Student: What is the target, and how does the starting design sit on it?

Tutor: The target is a DUF4178 domain-containing protein from Tumebacillus, possibly just one domain of it, and the binder is a 67-residue, three-helix minibinder.

Target: MSVFDRIKNIWKANQNEGTQVVQRTLTNLQIGDIVSYDLEDYKVVGITTYRSGGQVKTGYVLSGPKNGYLMVEQKESIRAFLYETLDARLENPEEINHEMIYDDESYFEAARGEATVNVQGASAFNHYDIVYWWMHLSDDGKAMLFEWQSGEIIIRVGGKVKPSEVMILPGSE

Starting design: NAGLENKDDEDERERLMKYRLIQRMLDFLMRHTDIDDEDREKIIAFFNEMSIKELQRMYVILREAFR

The predicted pose of the binder on its target:
């Protein structure tokens, strides 16, 4: 009847290997999952799927100590960038120069493109519409991501993260 | 300092990750059950015998069982 006895019984009842539950990876996070990185916990509250020319990327809106955004792409291996979405916005694409300066560091355009997005949960984007994006990189591998559908341009700042350093706690919520 | 030091650092990171995971699981249990000090000590000992992958699986099971 103790809580400890209940926990042992729950584990014992589930030790019979009947279901191989594939653990979540960064490519299949669901709304309600907890992502932990650098001693901070974030809840996935939105999923944006970007499609362009057969390429697929997934962006996760993270609710936590900061306005997090986890961008994941499966290539030869999982590539992941963890951003903070700034409160600041740009008003039009003409403000996105080849060199952008943030926090006394220069970021240079490395890529730009467009993608059709599908949205689940929280999002800054309209479902089935096109998002235009620009990615700028600093010499030390930090990143700025600009994203635009219409109106104001979203600014995200962050960098590449090792998938192995991101702890995933699948949720039922 | 290039290869072998990475192994010791990786082991320490795994210990820290396991510790944090256990603390989150305990925090969940304290919010969802009437755990006492004796139960808490037994649960910590039990969780410490498990691998990180087992703990992750256990946490999913516990979240289902108590909600």
């Amino acid at each position: 009847m103790s809580v400890f006895d209940r926990i042992k019984n729950i584990w014992k009842a589930n030790q019979n290997e009947g279901t191989q539950v594939v653990q979540r990876t960064l490519t299949n996070l669901q709304i309600g999952d907890i992502v932990s990185y650098d001693l901070e916990d974030y809840k996935v509250v939105g999923i944006t799927t970007y499609r362009s020319g057969g390429q697929v990327k997934t962006g996760y809106v993270l609710s936590g100590p900061k306005n997090g955004y986890l961008m994941v792409e499966q290539k030869e291996s999982i590539r992941a960038f963890l951003y903070e979405t700034l409160d600041a916005r740009l008003e039009n694409p003409e403000e996105i120069n080849h060199e952008m300066i943030y926090d006394d560091e220069s970021y240079f355009e490395a890529a730009r493109g467009e993608a059709t997005v599908n949205v689940q949960g929280a999002s800054a984007f309209n479902h089935y519409d096109i998002v235009y994006w620009w990615m700028h990189l600093s010499d030390d591998g930090k990143a700025m991501l600009f994203e635009w559908q219409s109106g104001e341009i979203i600014i995200r700042v962050g960098g590449k993260v090792k998938p192995s350093e991101v702890m995933i706690l699948p949720g039922s919520e | 300092n290039a290869g072998l030091e990475n192994k010791d650092d990786e082991d320490e990171r795994e210990r820290l990750m396991k510790y944090r995971l256990i603390q989150r699981m305990l925090d969940f249990l304290m919010r969802h059950t009437d755990i006492d000090d004796e139960d808490r000590e037994k649960i910590i000992a039990f969780f410490n015998e498990m691998s990180i992958k087992e703990l992750q699986r256990m946490y999913v099971i516990l979240r289902e069982a108590f909600r």

All structures and binding effects here are computed, not measured in a laboratory. The binder's second and third helices cradle the target's N-terminal helix, around Phe4, Ile7 and Trp11. The binder's first helix lies against the target's strands, touching Met167 and placing Arg20 and Arg24 in salt bridges with the target's Asp41. The best design so far is our baseline.

Student: What does L21M/K42W/M50Y do?

Tutor: It underperforms in silico. In the baseline, binder Leu21, Lys42 and Met50 rest on target Met167, Phe4 and Trp11, respectively. The variant has no reliable pose, so crowding by the new rings is only a guess.

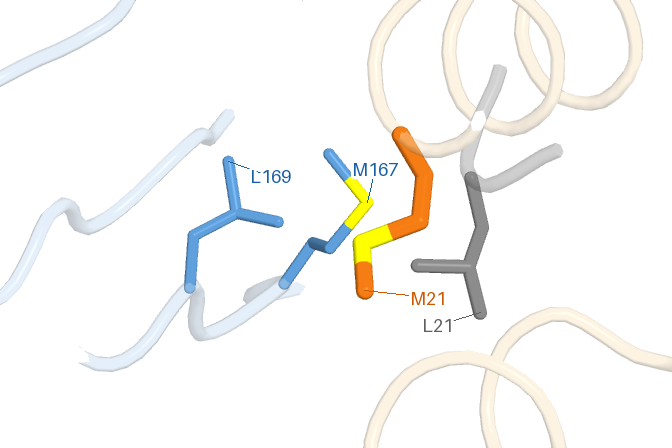
L21M near target Met167 and Leu169, with the old side chain gray, the new one orange and target residues blue. These views use one predicted model apiece and draw its polar contacts as dashes; the text goes by what most predictions agree on, which may be fewer bonds.

Student: And K42R/M58E/I61F?

Tutor: Predicted binding is weaker, again without a trustworthy pose. Binder Met58 and Ile61 normally flank the target's Trp11, while Lys42 touches its Phe4. Putting a charge or a bulky ring beside Trp11 could be costly, but the mutations can't be separated.

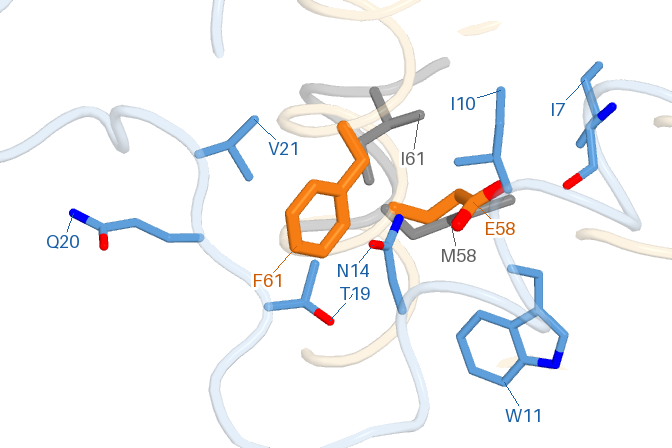
I61F and M58E near target Ile7, Ile10, Trp11 and Asn14.

Student: How about R20E/L21V/D39P?

Tutor: The modelled interaction gets weaker, and the placement is uncertain. Glutamate at binder position 20 might repel the target's Asp41, and proline cannot reproduce the binder's Asp39 hydrogen bond to the target's Val3 backbone. Valine also has less reach toward target Met167.

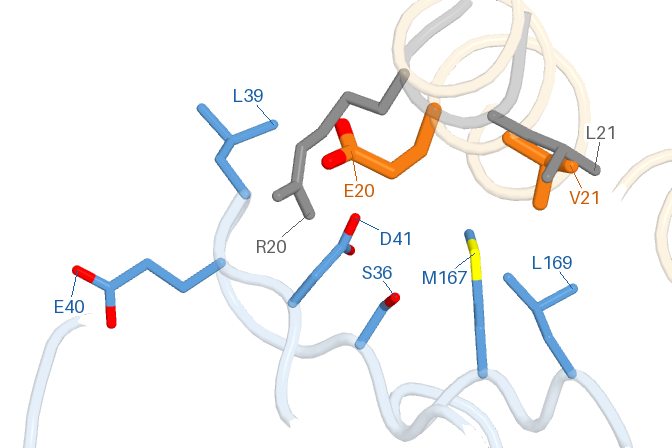
R20E and L21V near target Ser36, Asp41 and Met167.

Student: What happens with L21W/R57T?

Tutor: Predicted binding is about the same, so the baseline stays. Binder Trp21 still lies on target Met167. Thr57 keeps the contact with target Trp11 but loses arginine's hydrogen bond to the Asn14 backbone, suggesting that bond is dispensable.

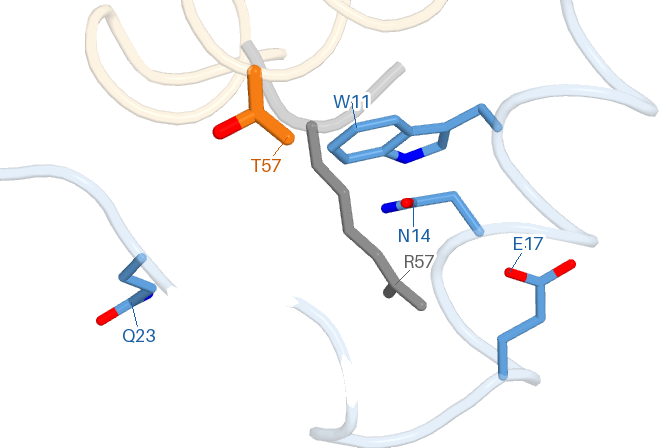
R57T near target Trp11, Asn14 and Gln23.

Student: And M17E/E54Q?

Tutor: It performs much like the baseline in silico. Binder Glu17 only grazes target Met167, which methionine packed against, while Gln54 preserves the contact with target Trp11.

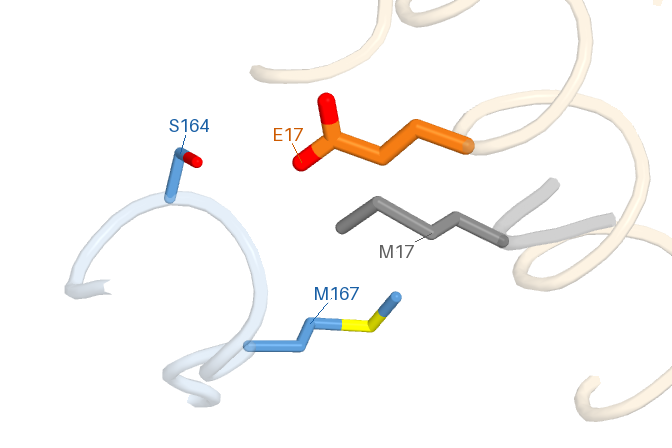
M17E near target Ser164 and Met167.

Student: What about L21F/F47Y/L62A?

Tutor: The modelled interaction is essentially unchanged. Binder Phe21 spans target Met167 and Leu169, but Tyr47 and Ile43 ease away from target Ile7, so gains and losses may cancel. Ala62, like the leucine, hardly reaches the target.

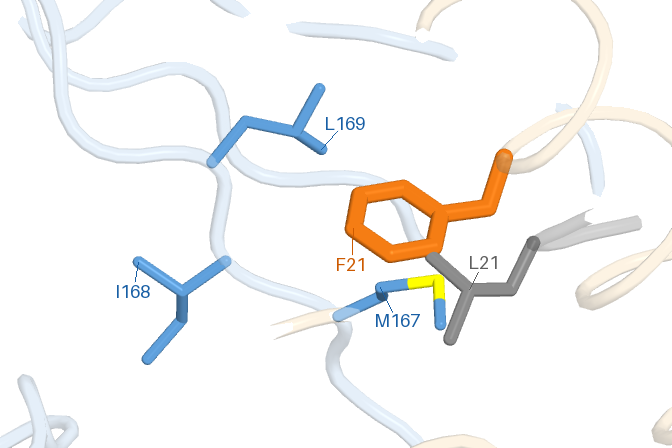
L21F near target Met167, Ile168 and Leu169.

Student: How does R24N/I35V fare?

Tutor: Predicted binding holds level. Binder Asn24 gives up arginine's bonds to target Ser36 and Asp41, while Val35 still touches target Val3. Perhaps the binder's Arg20, which serves both Ser36 and Asp41, covers the loss.

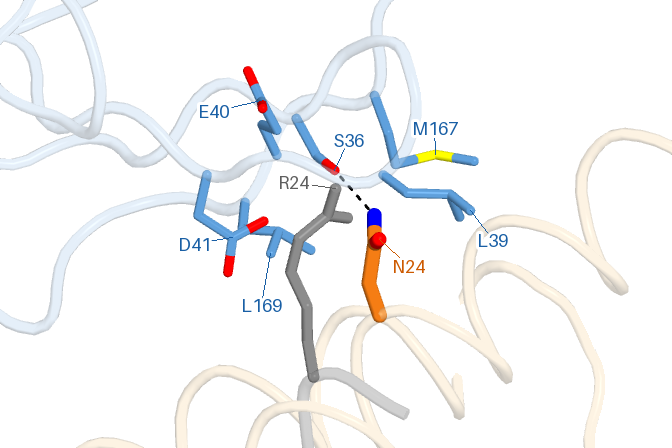
R24N near target Ser36, Asp41 and Leu169.

Student: And R24I/I44V/V60Y?

Tutor: It is predicted to leave binding about where it was. Binder Ile24 trades polar bonds for packing on target Leu169, and position 44 stays off the interface. Tyr60 keeps valine's contact with target Pro170, reaches Val21 and hydrogen-bonds to the Ile168 backbone, without net benefit.

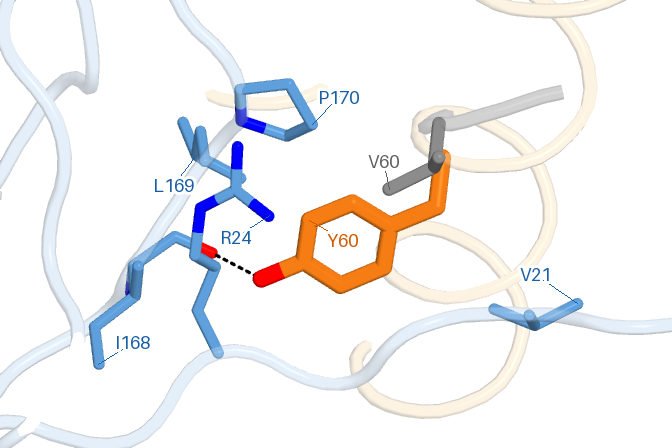
V60Y near target Val21, Ile168 and Pro170.

Student: What does R24Q/L29Y/I43P give?

Tutor: This variant underperforms in silico and has no dependable pose. Binder Leu29 and Ile43 normally pack against target Ile7, and Arg24 pairs with target Asp41. Proline inside the binder's second helix is a plausible culprit, since it interrupts backbone hydrogen bonding.

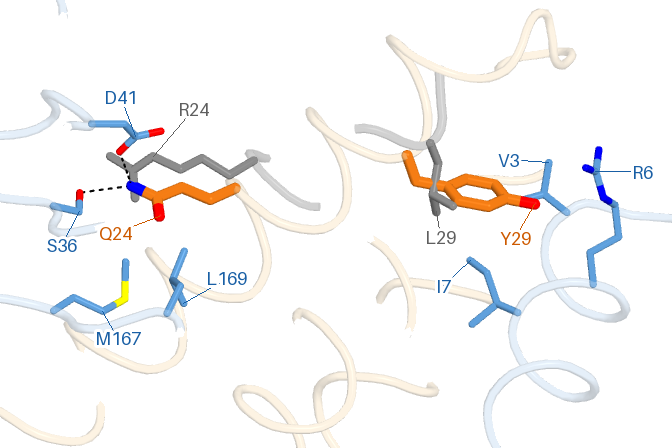
R24Q and L29Y near target Ile7, Ser36 and Asp41.

Student: And R24Y/L29F?

Tutor: The modelled interaction hardly shifts. Binder Tyr24 exchanges the salt bridge for packing on target Ile34 and Leu169. Phe29 takes over leucine's contact with target Ile7, so a ring seems to fit there.

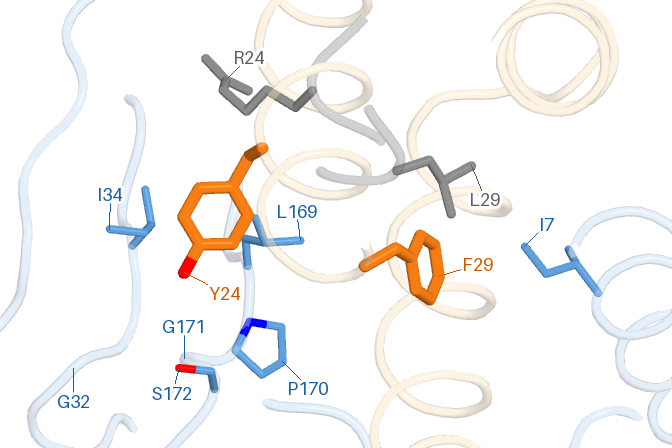
R24Y and L29F near target Ile7, Ile34 and Leu169.

Student: What about R57N/M58L/V60Y?

Tutor: It outperforms the baseline in silico and replaces it. Binder Tyr60 now packs against the target's Arg24, Asp33 and Ile168 through Pro170, hydrogen-bonding to Asp33 and the Leu169 backbone. Tyrosine suits such mixed surfaces, offering both a ring and a hydroxyl. Binder Asn57 loosens from target Trp11 and drops the Asn14 bond, while Leu58 keeps Trp11 but leaves Ile7. V60Y brought no gain with different companions, so the credit belongs to the combination.

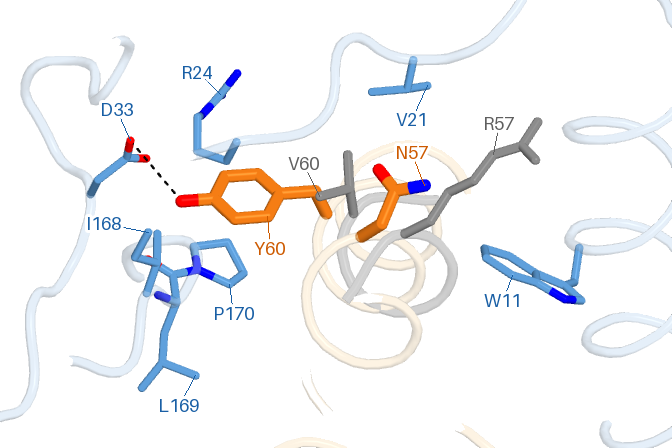
V60Y and R57N near target Trp11, Arg24, Asp33 and Leu169.

Student: What does F46W/R63D do?

Tutor: Predicted binding is stronger, and both mutations carry forward. Binder Trp46 touches the same target residues as phenylalanine, Phe4, Ile7, Lys8 and Trp11, perhaps covering them more fully. Asp63 stays on target Pro170 and hydrogen-bonds to Ser172, giving up arginine's bonds to Gly171 and Glu173. The binder's Asp39 also gains a hydrogen bond to the target's Phe4 backbone.

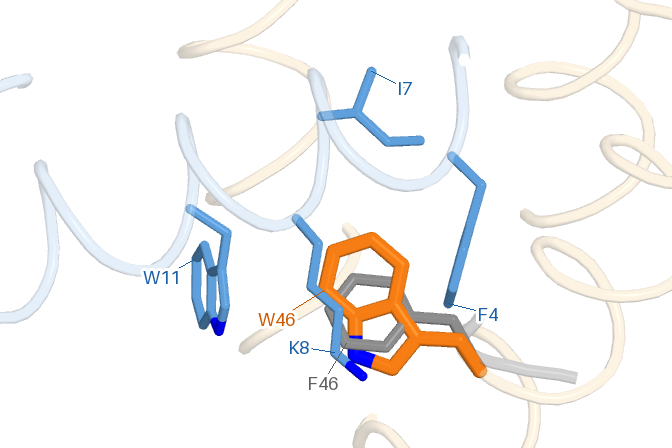
F46W near target Phe4, Ile7, Lys8 and Trp11.

Student: And M17F/K42E/Y59F?

Tutor: These are predicted to boost binding, making a new baseline. Binder Phe17 adds target Val166 to methionine's contacts with Glu165 and Met167, plausibly because its flat ring covers more surface. Glu42 still touches target Phe4, and Phe59 still rests on target Leu169 and Pro170. No single mutation can claim the gain.

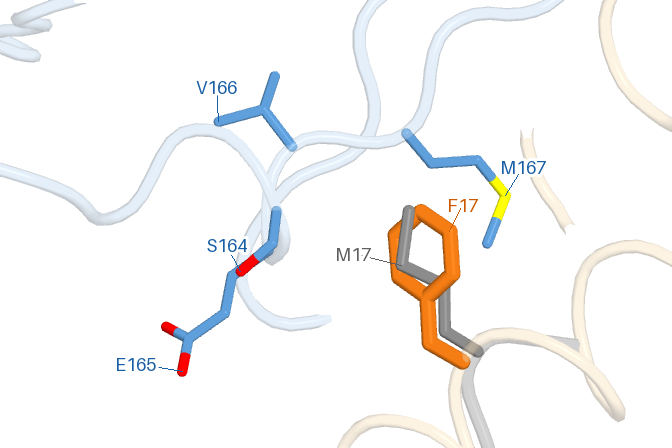
M17F near target Glu165, Val166 and Met167.

Student: How does L21A/I61L compare?

Tutor: The modelled interaction gets weaker. Binder Ala21 leaves target Met167 for Leu169, and the binder's Arg13 and Phe17 both lose target Glu165, suggesting the first helix shifts. Leu61 retains isoleucine's contacts with target Trp11, Asn14 and Val21, so its role is unclear.

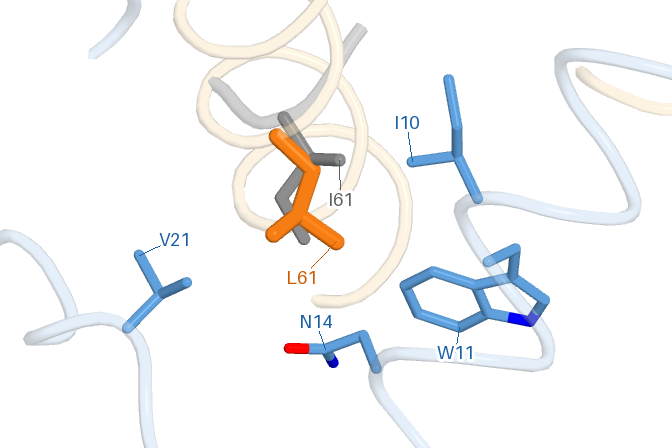
I61L near target Trp11, Asn14 and Val21.

Student: And R24I/I61L?

Tutor: Predicted binding is far weaker. Binder Ile24 swaps the salt bridge with target Asp41 for packing on Leu169, although the binder's Arg20 picks up Asp41. Binder Leu61 loses target Val21, and Phe17 loses target Glu165 and Val166. R24I was tolerated earlier, so the changed baseline or I61L may explain the difference.

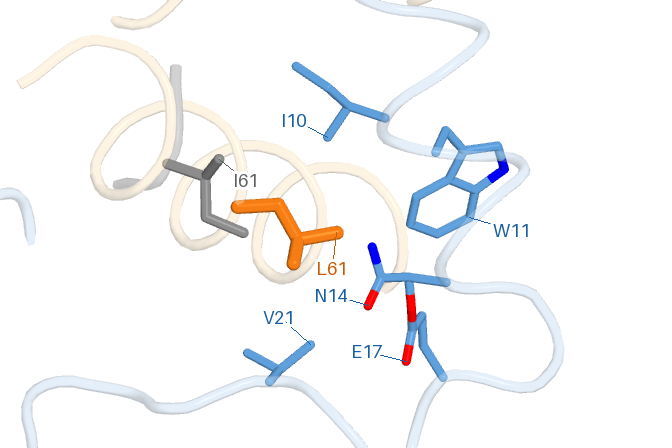
I61L near target Ile10, Trp11, Asn14 and Val21.

Student: What about E12R/N57Q?

Tutor: It matches the baseline in silico and isn't adopted. Binder position 12 makes no lasting target contact with either charge. Gln57 stays on target Trp11 and exchanges Gln23 for Val21, apparently an even trade.

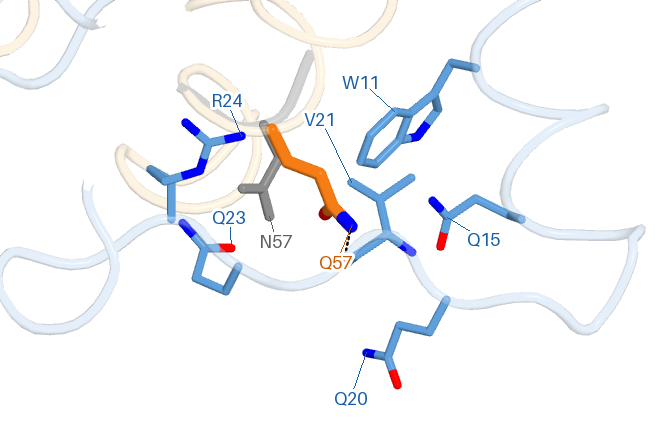
N57Q near target Trp11, Val21 and Gln23.

Student: And R24I/T33V/I61L?

Tutor: The variant underperforms badly in silico. Binder Ile24 again sits on target Leu169 instead of pairing with Asp41. Val33 keeps target Val3 and Leu61 keeps its partners, but the binder's Asp39 loses its packing on target Val3 and its bond to the Phe4 backbone.

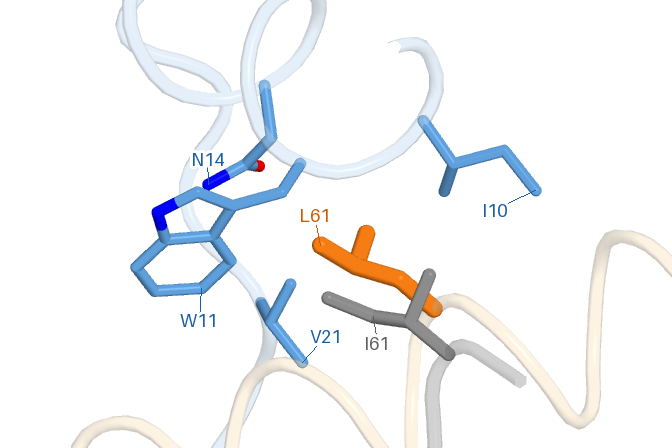
I61L beside target Trp11, Asn14 and Val21.

Student: What happens with R24Q/L29M/D34N?

Tutor: It is predicted to diminish binding sharply. Binder Gln24 touches target Leu169 and loses the Asp41 salt bridge, which again passes to the binder's Arg20. Met29 still meets target Ile7, and position 34 remains marginal. With Ile61 intact, suspicion falls more on losing the binder's Arg24.

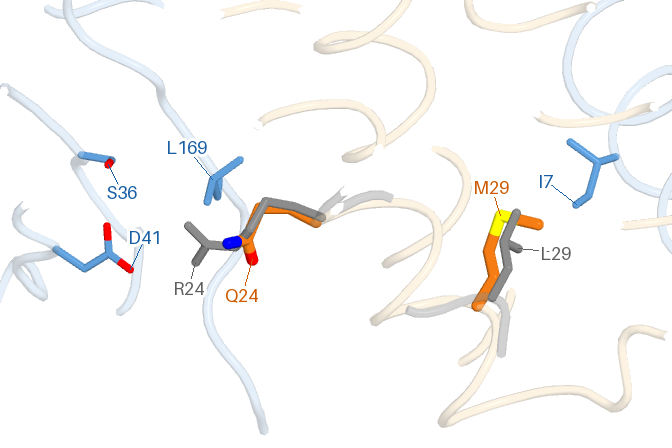
R24Q and L29M near target Ile7, Asp41 and Leu169.

Student: And R24Q/D39N/E42Q?

Tutor: The modelled interaction gets much weaker. Binder Gln24 has no stable target contact. Asn39 keeps the hydrogen bonds to target Ser2 and the Val3 and Phe4 backbone, though not the Val3 packing, and Gln42 stays on Phe4. Lost negative charge near the target helix's N-terminus may contribute, but replacing the binder's Arg24 is common to all the large drops.

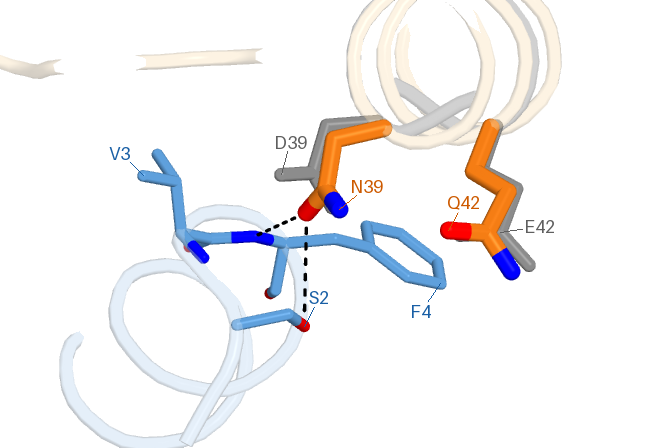
D39N and E42Q near target Ser2, Val3 and Phe4.

Student: Which design is best overall?

Tutor: The one carrying M17F/K42E/F46W/R57N/M58L/Y59F/V60Y/R63D. Its predicted binding is far stronger than the starting design's, with a confidently modelled interface.

Final design: NAGLENKDDEDERERLFKYRLIQRMLDFLMRHTDIDDEDREEIIAWFNEMSIKELQNLFYILDEAFR

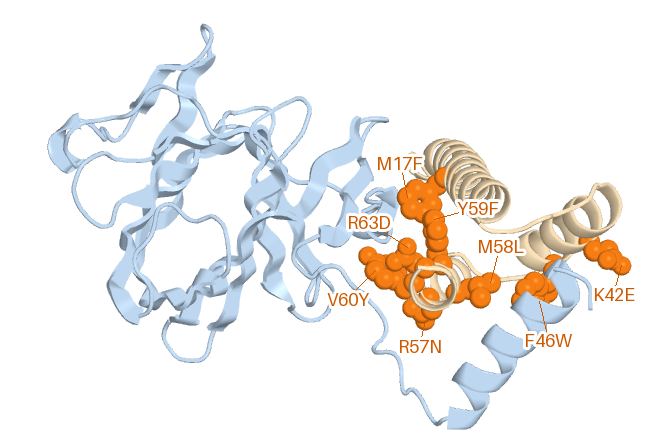
The final complex, with the target pale blue, the binder pale orange and side chains that differ from the start as orange spheres.

Student: So what does this target want from a binder?

Tutor: The predictions favor a hydrophobic cradle for the target's Phe4, Ile7 and Trp11, built from binder Trp46, Leu29, Ile43, Phe47, Leu58 and Ile61, with Asp39 hydrogen-bonding at the start of that target helix. Along the target's Glu165 to Pro170 stretch, they favor aromatic rings at binder positions 17 and 59, a sizeable hydrophobic residue at 21, and tyrosine at 60 to reach the target's Asp33.

They also favor binder Arg24 opposite target Asp41. It is replaceable in the starting design, but every variant of the final design lacking it is predicted to bind far more weakly. Binder positions 12 and 57 look more forgiving. The predictions argue against proline in the binder's second helix, acidic residues at its positions 20 and 58, alanine at 21, and leucine or phenylalanine at 61. Since mutations always come in groups here, these position-by-position preferences remain inferences.